# Side-chain preferences of an antibody Fv against a Burkholderiaceae tail assembly chaperone

The starting design is an antibody Fv that sits against a largely helical surface of its target, a tail assembly chaperone from Burkholderiaceae. All structures and outcomes here are computed predictions, and none has been confirmed by experiment.

Target sequence: MNSTVTIGGRTLPVPPASLKSIKRWLKAQQEYLDGSAEYLGELSEFIGATLTRERGGTPDLDRDWLDDVLDVTTIPVVLRAINTAGRIESGEGDQAQSTSTGTSSTPT

Starting design: VH: EVQLLESGGGVVQPGGSLRLSCAASGFTFSDLVMNWVRQAPGRGLEWVSAINDLIDSTYYADSVKGRFTISRDNSKNTLYLQMNSLRAEDTAVYYCAKGPDKPDYLRLLAPFHYWGQGTLVTVSS VL: DIVMTQSPLSLPVTPGEPASISCRSSQSVERLFLGTFLDWYLQKPGQSPQLLIYLASERASGVPDRFSGSGSGTDFTLKISRVEAEDVGVYYCMQSYSSPKTFGQGTRLEIK

Predicted starting complex, target first:
């Protein structure tokens, strides 16, 4: 767990999001209009729940402070860090190939 | 190495049924959104269906709703497409496809990082 | 459904020259804070499609840097800085913003 993010003048560890938080956030994207108050509330909860995790996060992080420093410039950075934390980088982890198998000319 | 292998294509009369399978290997199958995409001969690509097992959601193109059913068996690492009430316009090569190796938990719908070789379904009298 | 419109539909190119393909969506494919859900694929002759670009501008792993994507909102462009013989095939844009996912009609790139 090596992800960090620097927002509001602080560098915070970024743990992987919990399965509970991921399910909730994906369902929110289905349920709420992009940019609505409900969407933004669910986004804030996803970020807050993740950054305050007992394992790898900051459990005593001030959520009012967090909501104050999250804005149009910091939210994308935090979301990228959360996504990266969940995708332990490797040479093969995010690779797209021209086919689904090796050097054959057939589709694979 | 990620591999996707479709099977179950063939020739069937209008009104008939087929079940396509996509055998998956080289990744953790249960954590990923899986898709079917088809291509009629000499035509463009058409997304058909997706399943997101994390949130128990299935999705269908309007052209196949009510006739096709996507499902998966995580114990066999296999994706299925049950196709009923087949029509001539369903004639196509059917591909299974998946997004990145690790789920992009921020995107409900992902692009297709990996594709199988396709299986041909022909619906003709 | 979001309609994706590509131009040109046929693109003959001399090897070594640049190529540019446009894609227009019938509505915005941007999600607030999550990015632009526009992807590009190449289908080489006799092959399955392969991902080139996702999130409008991110190259997929293993894709040469002569390929680049740009654009925002509803207007997107795929550029190839110097076309090579192995770039022949049909290029598709796709929106992954909403269900159903939809593709453009395809642009056939050929060597002239």
């Amino acid at each position: 767990m090596n992800s960090t993010v620097t927002i509001g003048g602080r560098t915070l560890p970024v743990p992987p999001a919990s399965l509970k938080s991921i399910k909730r956030w994906l369902k929110a994207q289905q349920e709420y209009l992009d940019g609505s108050a409900e969407y933004l509330g669910e986004l804030s909860e996803f970020i807050g729940a993740t950054l305050t995790r007992e394992r790898g996060g900051t459990p005593d992080l001030d959520r009012d402070w967090l909501d104050d420093v999250l804005d149009v410039t910091t939210i994308p950075v935090v979301l990228r860090a959360i996504n990266t934390a969940g995708r332990i980088e490797s040479g093969e982890g995010d690779q797209a190939q021209s086919t689904s198998t090796g050097t054959s000319s057939t589709p694979t | 190495e990620v591999q996707l292998l479709e099977s179950g294509g063939g020739v069937v009369q209008p009104g008939g049924s087929l079940r396509l399978s996509c055998a998956a290997s080289g990744f953790t199958f249960s954590d990923l959104v899986m898709n079917w995409v088809r291509q009629a001969p000499g035509r463009g690509l058409e997304w058909v269906s997706a399943i997101n097992d994390l949130i128990d959601s299935t999705y269908y193109a309007d052209s196949v709703k009510g006739r096709f059913t996507i499902s998966r068996d995580n114990s066999k690492n296999t994706l299925y497409l049950q196709m009923n009430s087949l029509r001539a316009e369903d004639t196509a090569v059917y591909y299974c496809a998946k997004g990145p190796d690790k789920p992009d938990y921020l995107r409900l719908l992902a692009p297709f990082h990996y594709w199988g070789q396709g299986t041909l379904v022909t619906v003709s009298s | 459904d979001i309609v994706m419109t590509q131009s040109p539909l046929s693109l003959p190119v001399t090897p070594g020259e640049p190529a540019s393909i446009s894609c227009r969506s019938s509505q915005s494919v941007e999600r607030l804070f999550l990015g632009t859900f526009l992807d590009w694929y190449l289908q080489k002759p006799g092959q399955s499609p392969q991902l080139l670009i996702y999130l409008a501008s991110e190259r997929a792993s293993g894709v040469p840097d002569r390929f680049s994507g740009s654009g925002s909102g509803t207007d997107f462009t795929l550029k190839i800085s110097r076309v090579e013989a192995e770039d022949v095939g049909v290029y598709y844009c796709m929106q992954s913003y909403s269900s159903p996912k939809t593709f453009g009609q395809g642009t056939r790139l050929e060597i002239k």

Numbering is sequential along each chain; antibody residues are marked VH or VL, and unmarked residues belong to the target. In CDR-H3, VH Leu106 lies against Phe46, Leu79 and Asn83, flanked by VH Tyr105 on Ile22 and VH Leu108 on Leu26 and Gln30. In CDR-L1, VL Phe33 covers a hydrophobic patch of Leu43, Val72, Ile75 and Pro76, while VL Leu34 meets Trp25. CDR-H2 sets VH Ile55 against Leu26 and Lys27.

1. The first mutant has threonine in place of VH Tyr114 in CDR-H3 and lysine in place of framework residue VL Tyr54. Neither tyrosine contacts the target consistently. It ranks about level with the starting design, which is retained. The lysine lies near the similarly charged Arg87, and VH Tyr105 gains contact with Ala17, with no evident net effect.

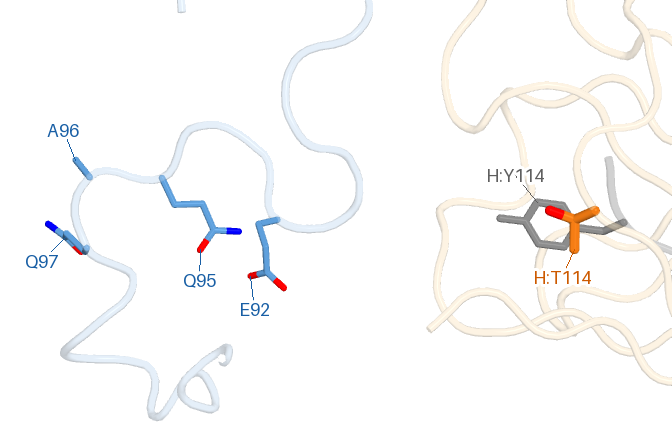
Threonine (orange) in place of VH Tyr114 (gray), with target residues Glu92, Gln95, Ala96 and Gln97 in blue. Throughout, dashed lines are the polar contacts of just the one model drawn; the text goes by what most predictions agree on, which may be fewer bonds.

2. Histidine in place of VL Leu32 is paired with methionine in place of VL Phe33. The leucine makes backbone hydrogen bonds to Asp34 and Tyr39, and the phenylalanine covers the hydrophobic patch. By the model, this mutant is less likely to bind, and it is dropped. Histidine keeps the backbone bonds and adds a hydrogen bond to Asp34, but methionine misses Pro76. A flexible chain may cover the patch less well than a broad ring, although either mutation could be responsible.

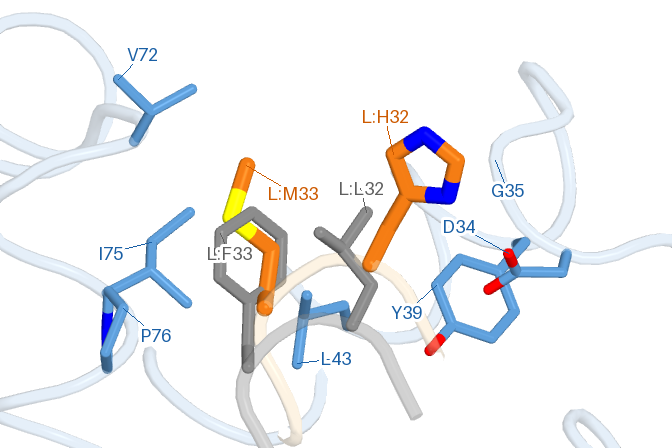
Histidine in place of VL Leu32 and methionine in place of VL Phe33, with Asp34, Tyr39, Leu43, Val72, Ile75 and Pro76.

3. Leucine in place of VH Ala110 in CDR-H3 and aspartate in place of VL Glu58 in CDR-L2 alter positions with no lasting target contact. The mutant ranks higher and becomes the best design so far. Neither new residue engages the target, but the Fv shifts and VH Leu108 now rests against Gln29, so the benefit may be indirect.

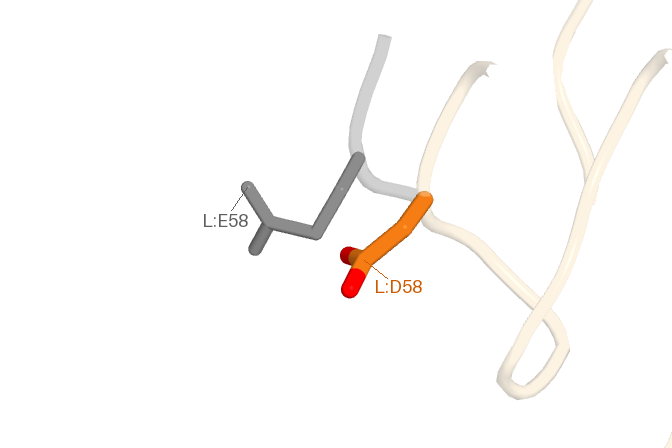
Aspartate in place of VL Glu58, with no target residue near enough to show.

4. In CDR-L3, leucine is put in place of VL Pro100, which has no stable partner on the target. The mutant ranks lower, so proline stays. Leucine finds no partner either; perhaps the rigid proline ring helps hold the loop in shape.

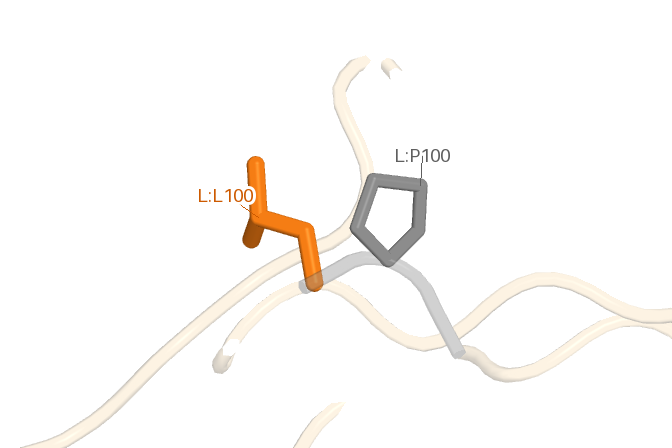
Leucine in place of VL Pro100, with no target residue nearby.

5. This mutant combines isoleucine in place of VH Asp101, arginine in place of VH Lys102, tryptophan in place of VH Tyr105 and leucine in place of VL Phe33. In the best design so far, the aspartate has no persistent contact, the lysine meets Arg87, the tyrosine meets Ile22 and the phenylalanine spans its patch. The model finds the combination far less likely to bind, and it is discarded. CDR-H3 gains contacts with Asp94 and Ile88, but VL Leu33 misses Pro76 and VL Leu32 loses its bond to Tyr39. A loosened CDR-L1 is one plausible cause among several.

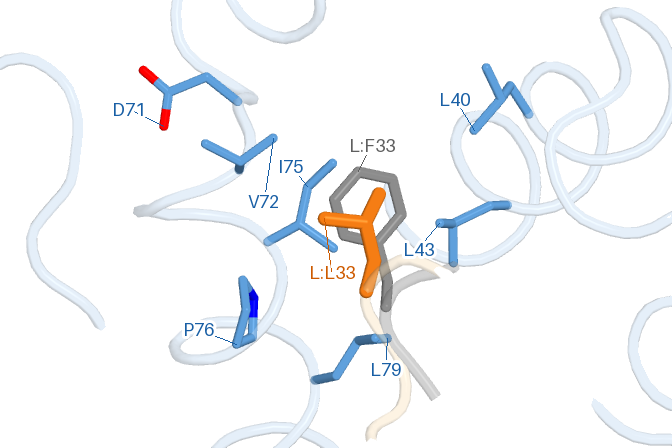
Leucine in place of VL Phe33, with Leu40, Leu43, Val72, Ile75, Pro76 and Leu79.

6. Glutamate in place of VH Val33 changes a CDR-H1 residue that does not regularly touch the target. The ranking hardly moves, and the mutant is not adopted. Glutamate likewise makes no regular contact, and VL Leu34 leaves Trp25 at little apparent cost.

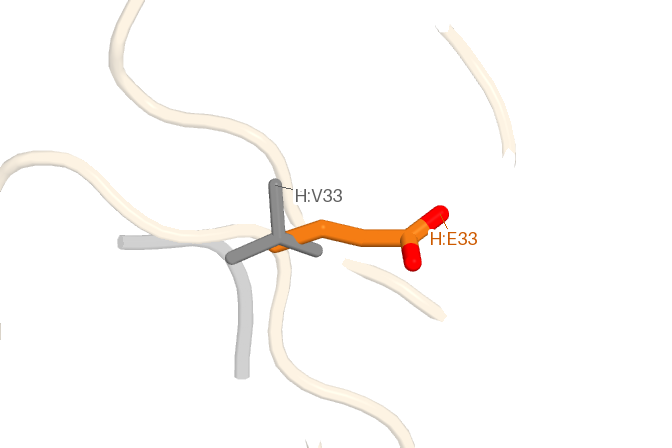
Glutamate in place of VH Val33, with no target residue in range.

7. Arginine in place of VH Tyr114, which lacks a target partner, accompanies isoleucine in place of VL Phe33 on the hydrophobic patch. The pair ranks lower and is set aside. Arginine remains unengaged, isoleucine fails to reach Pro76, and the bond from VL Leu32 to Tyr39 disappears. The recurring loss of Pro76 suggests that aliphatic side chains lack the ring's reach.

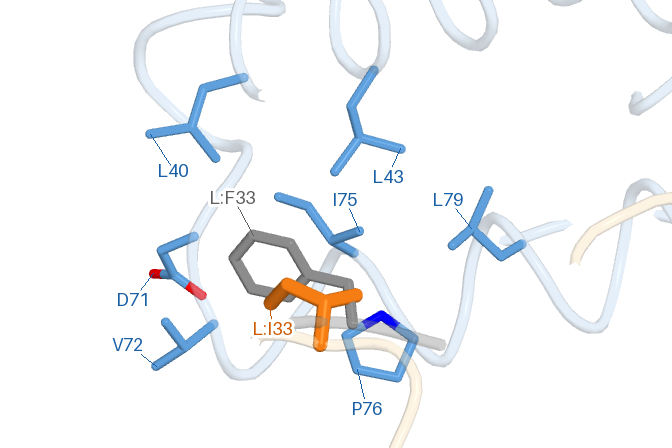
Isoleucine in place of VL Phe33, with Leu40, Leu43, Val72, Ile75, Pro76 and Leu79.

8. Asparagine is put in place of VH Leu106, which nestles against Phe46, Leu79 and Asn83 and makes backbone hydrogen bonds to Trp25 and Gln29. Binding becomes less likely, by the model, and leucine is kept. Asparagine hydrogen-bonds to Trp25 and still touches Leu79, but loses Phe46, Asn83 and Gln29. Contacts rearrange elsewhere, with CDR-L1 losing its Tyr39 bond and Pro76 contact. A polar amide probably suits this largely nonpolar site poorly, despite the new hydrogen bonding.

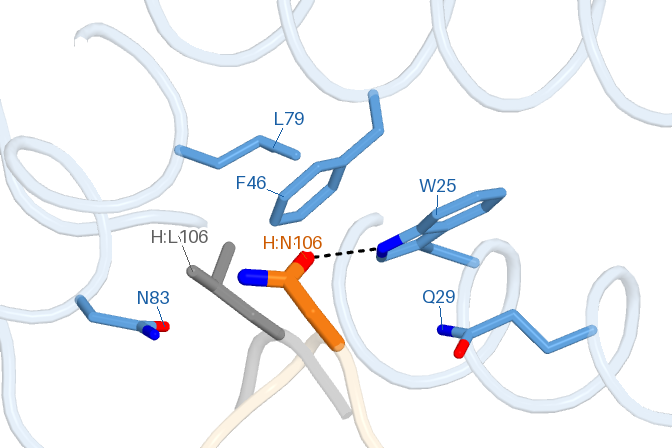
Asparagine in place of VH Leu106, with the earlier Fv overlaid on the new pose beside Trp25, Gln29, Phe46, Leu79 and Asn83.

9. Methionine in place of VH Ile55 comes with arginine in place of VL Ser61 in CDR-L2. The isoleucine lies on Leu26 and Lys27, and the serine touches Thr108. This mutant ranks lower and is not kept. Methionine exchanges Lys27 for Lys23, arginine meets Gly102 and Thr103, and VH Leu108 loses its backbone bond to Gln29 amid other rearrangements. Branched isoleucine may fit the helix better, but the two mutations cannot be separated.

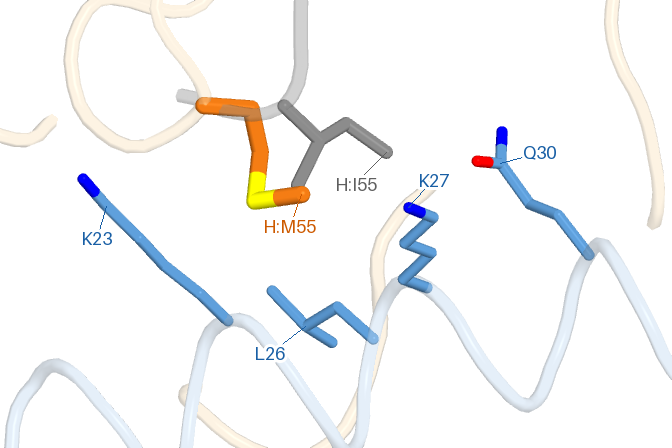
Methionine in place of VH Ile55, with Lys23, Leu26, Lys27 and Gln30.

10. Aspartate is put in place of VH Tyr59, a CDR-H2 residue hydrogen-bonded to Gln30. The model rates the mutant about as likely to bind, and tyrosine remains. The shorter aspartate holds no contact with the target, suggesting that this hydrogen bond is dispensable.

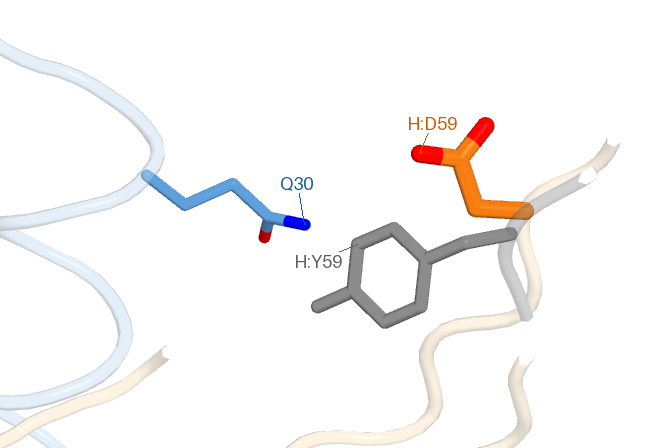
Aspartate in place of VH Tyr59, with Gln30.

11. Four mutations come together: aspartate in place of VH Ser30 and glutamate in place of VH Val33 in CDR-H1, phenylalanine in place of VH Leu109 in CDR-H3, and methionine in place of VL Phe37 in CDR-L1. None of the old residues reliably touches the target. Ranking higher, the mutant becomes the best design so far. The new residues are equally unengaged and VL Leu34 leaves Trp25, so the contacts do not explain the gain.

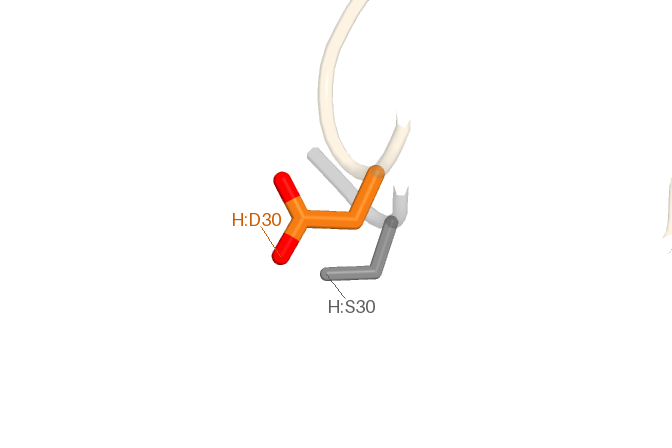
Aspartate in place of VH Ser30, with no target residue close by.

12. Arginine in place of VL Ser96 alters a CDR-L3 position without sustained target contact. By the model, the mutant is more likely to bind, and it is carried forward. Arginine has no such contact either, but VH Asp104 gains a hydrogen bond to Asn83 and VL Leu34 returns to Trp25, while VH Leu108 leaves Leu26. The mutation may act by repositioning neighbouring loops.

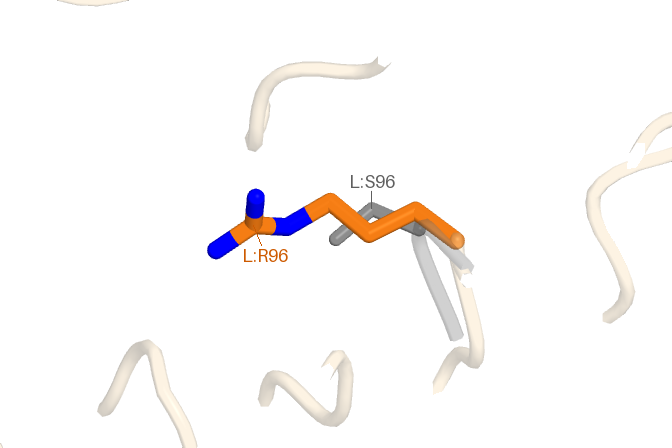
Arginine in place of VL Ser96, with no target residue near enough to show.

13. This mutant carries valine in place of VH Ile55, phenylalanine in place of VH Tyr105, proline in place of VH Leu108 and aspartate in place of VL Ser99. The isoleucine now touches Lys23, Leu26 and Lys27, the tyrosine Ile22 and Asn83, and the leucine Gln29 and Gln30; the CDR-L3 serine has no regular partner. The mutant ranks far lower and is rejected. Valine loses Lys23, phenylalanine keeps the tyrosine's contacts and adds Gly86, and aspartate is unengaged. Proline, which has no amide hydrogen, loses the backbone bond to Gln29. That loss may contribute, as may the broken bonds from VH Ser57 to Gln30 and VH Asp104 to Asn83.

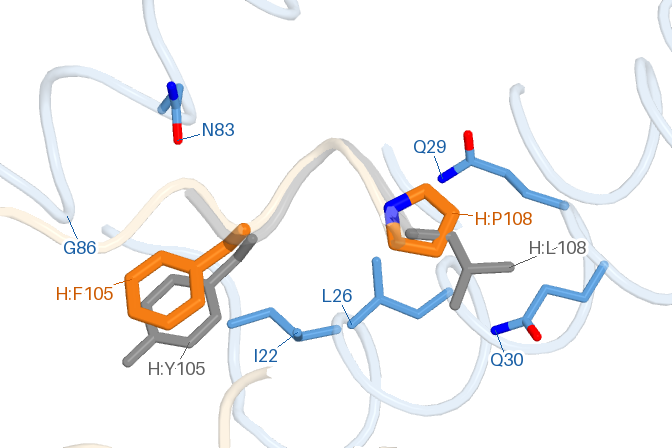
Phenylalanine in place of VH Tyr105 and proline in place of VH Leu108, with Ile22, Leu26, Gln29, Gln30, Asn83 and Gly86.

14. Aspartate in place of VH Ile55 is combined with asparagine in place of VL Leu32. The isoleucine rests on Lys23, Leu26 and Lys27, and the leucine makes backbone bonds to Asp34 and Tyr39. Binding is far less likely, by the model, and neither mutation is retained. Asparagine preserves those bonds and adds another to Asp34, whereas aspartate only grazes the helix. Lost nonpolar packing is the likelier cause, and the nearby lysines apparently offer the carboxylate little compensation.

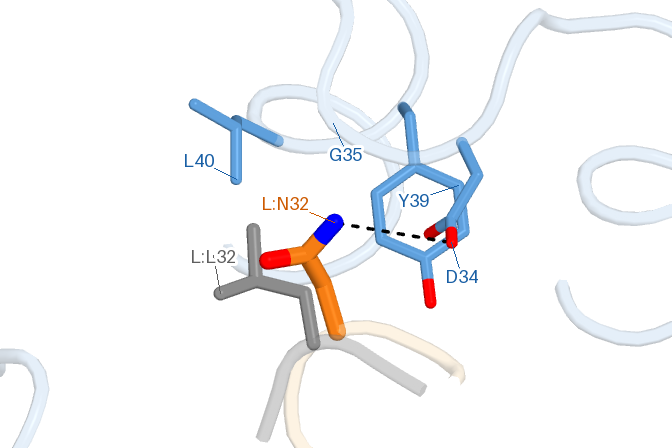
Asparagine in place of VL Leu32, with Asp34, Gly35, Tyr39 and Leu40.

15. Aspartate is put in place of VL Ser61, which by now has no consistent target contact. The ranking is essentially unchanged, and serine stays. Aspartate also finds no partner, which probably explains the indifference.

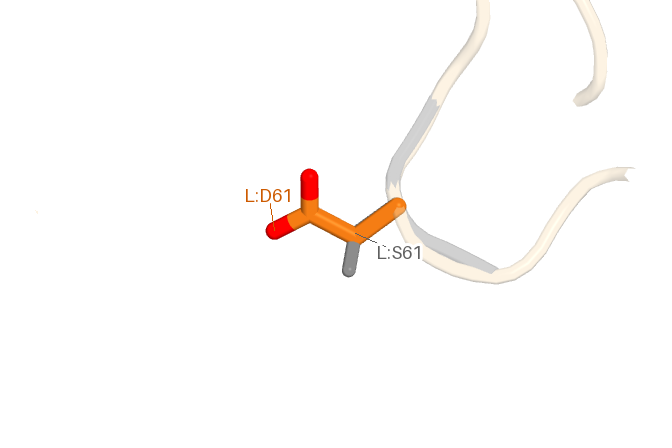
Aspartate in place of VL Ser61, with the earlier Fv overlaid on the new pose and no target residue nearby.

The best design overall is mutant 12, which also inherits the mutations of mutants 3 and 11. It ranks far higher than the starting design, and its interface is predicted with confidence.

Final design: VH: EVQLLESGGGVVQPGGSLRLSCAASGFTFDDLEMNWVRQAPGRGLEWVSAINDLIDSTYYADSVKGRFTISRDNSKNTLYLQMNSLRAEDTAVYYCAKGPDKPDYLRLFLPFHYWGQGTLVTVSS VL: DIVMTQSPLSLPVTPGEPASISCRSSQSVERLFLGTMLDWYLQKPGQSPQLLIYLASDRASGVPDRFSGSGSGTDFTLKISRVEAEDVGVYYCMQRYSSPKTFGQGTRLEIK

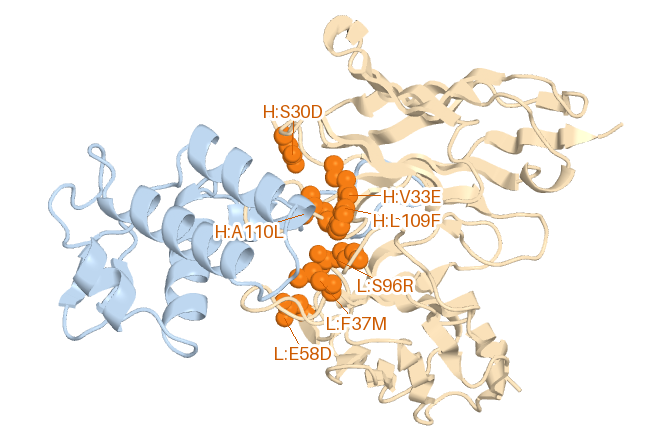
The final complex, with the target pale blue, the Fv pale orange and side chains that differ from the start as orange spheres.

The predictions favor preserving nonpolar anchors on the target's helices: leucine at VH 106 against Phe46 and Leu79, an aromatic ring at VL 33 reaching Pro76, and isoleucine at VH 55 along Lys23, Leu26 and Lys27. Only the first is tested by a lone mutation; the others are inferred from combinations. Around these anchors, the favored design keeps backbone hydrogen bonds from CDR-H3 to Trp25, Gln29 and Asn83, and from VL Leu32 to Asp34 and Tyr39, while the bond from VH Tyr59 appears optional. The predictions discourage polar, smaller or more flexible replacements at the anchors, leucine in place of VL Pro100, and possibly proline at VH 108. Every predicted gain comes from positions without stable target contact, most clearly arginine at VL 96, which favors leaving the anchors intact and varying the loop residues around them.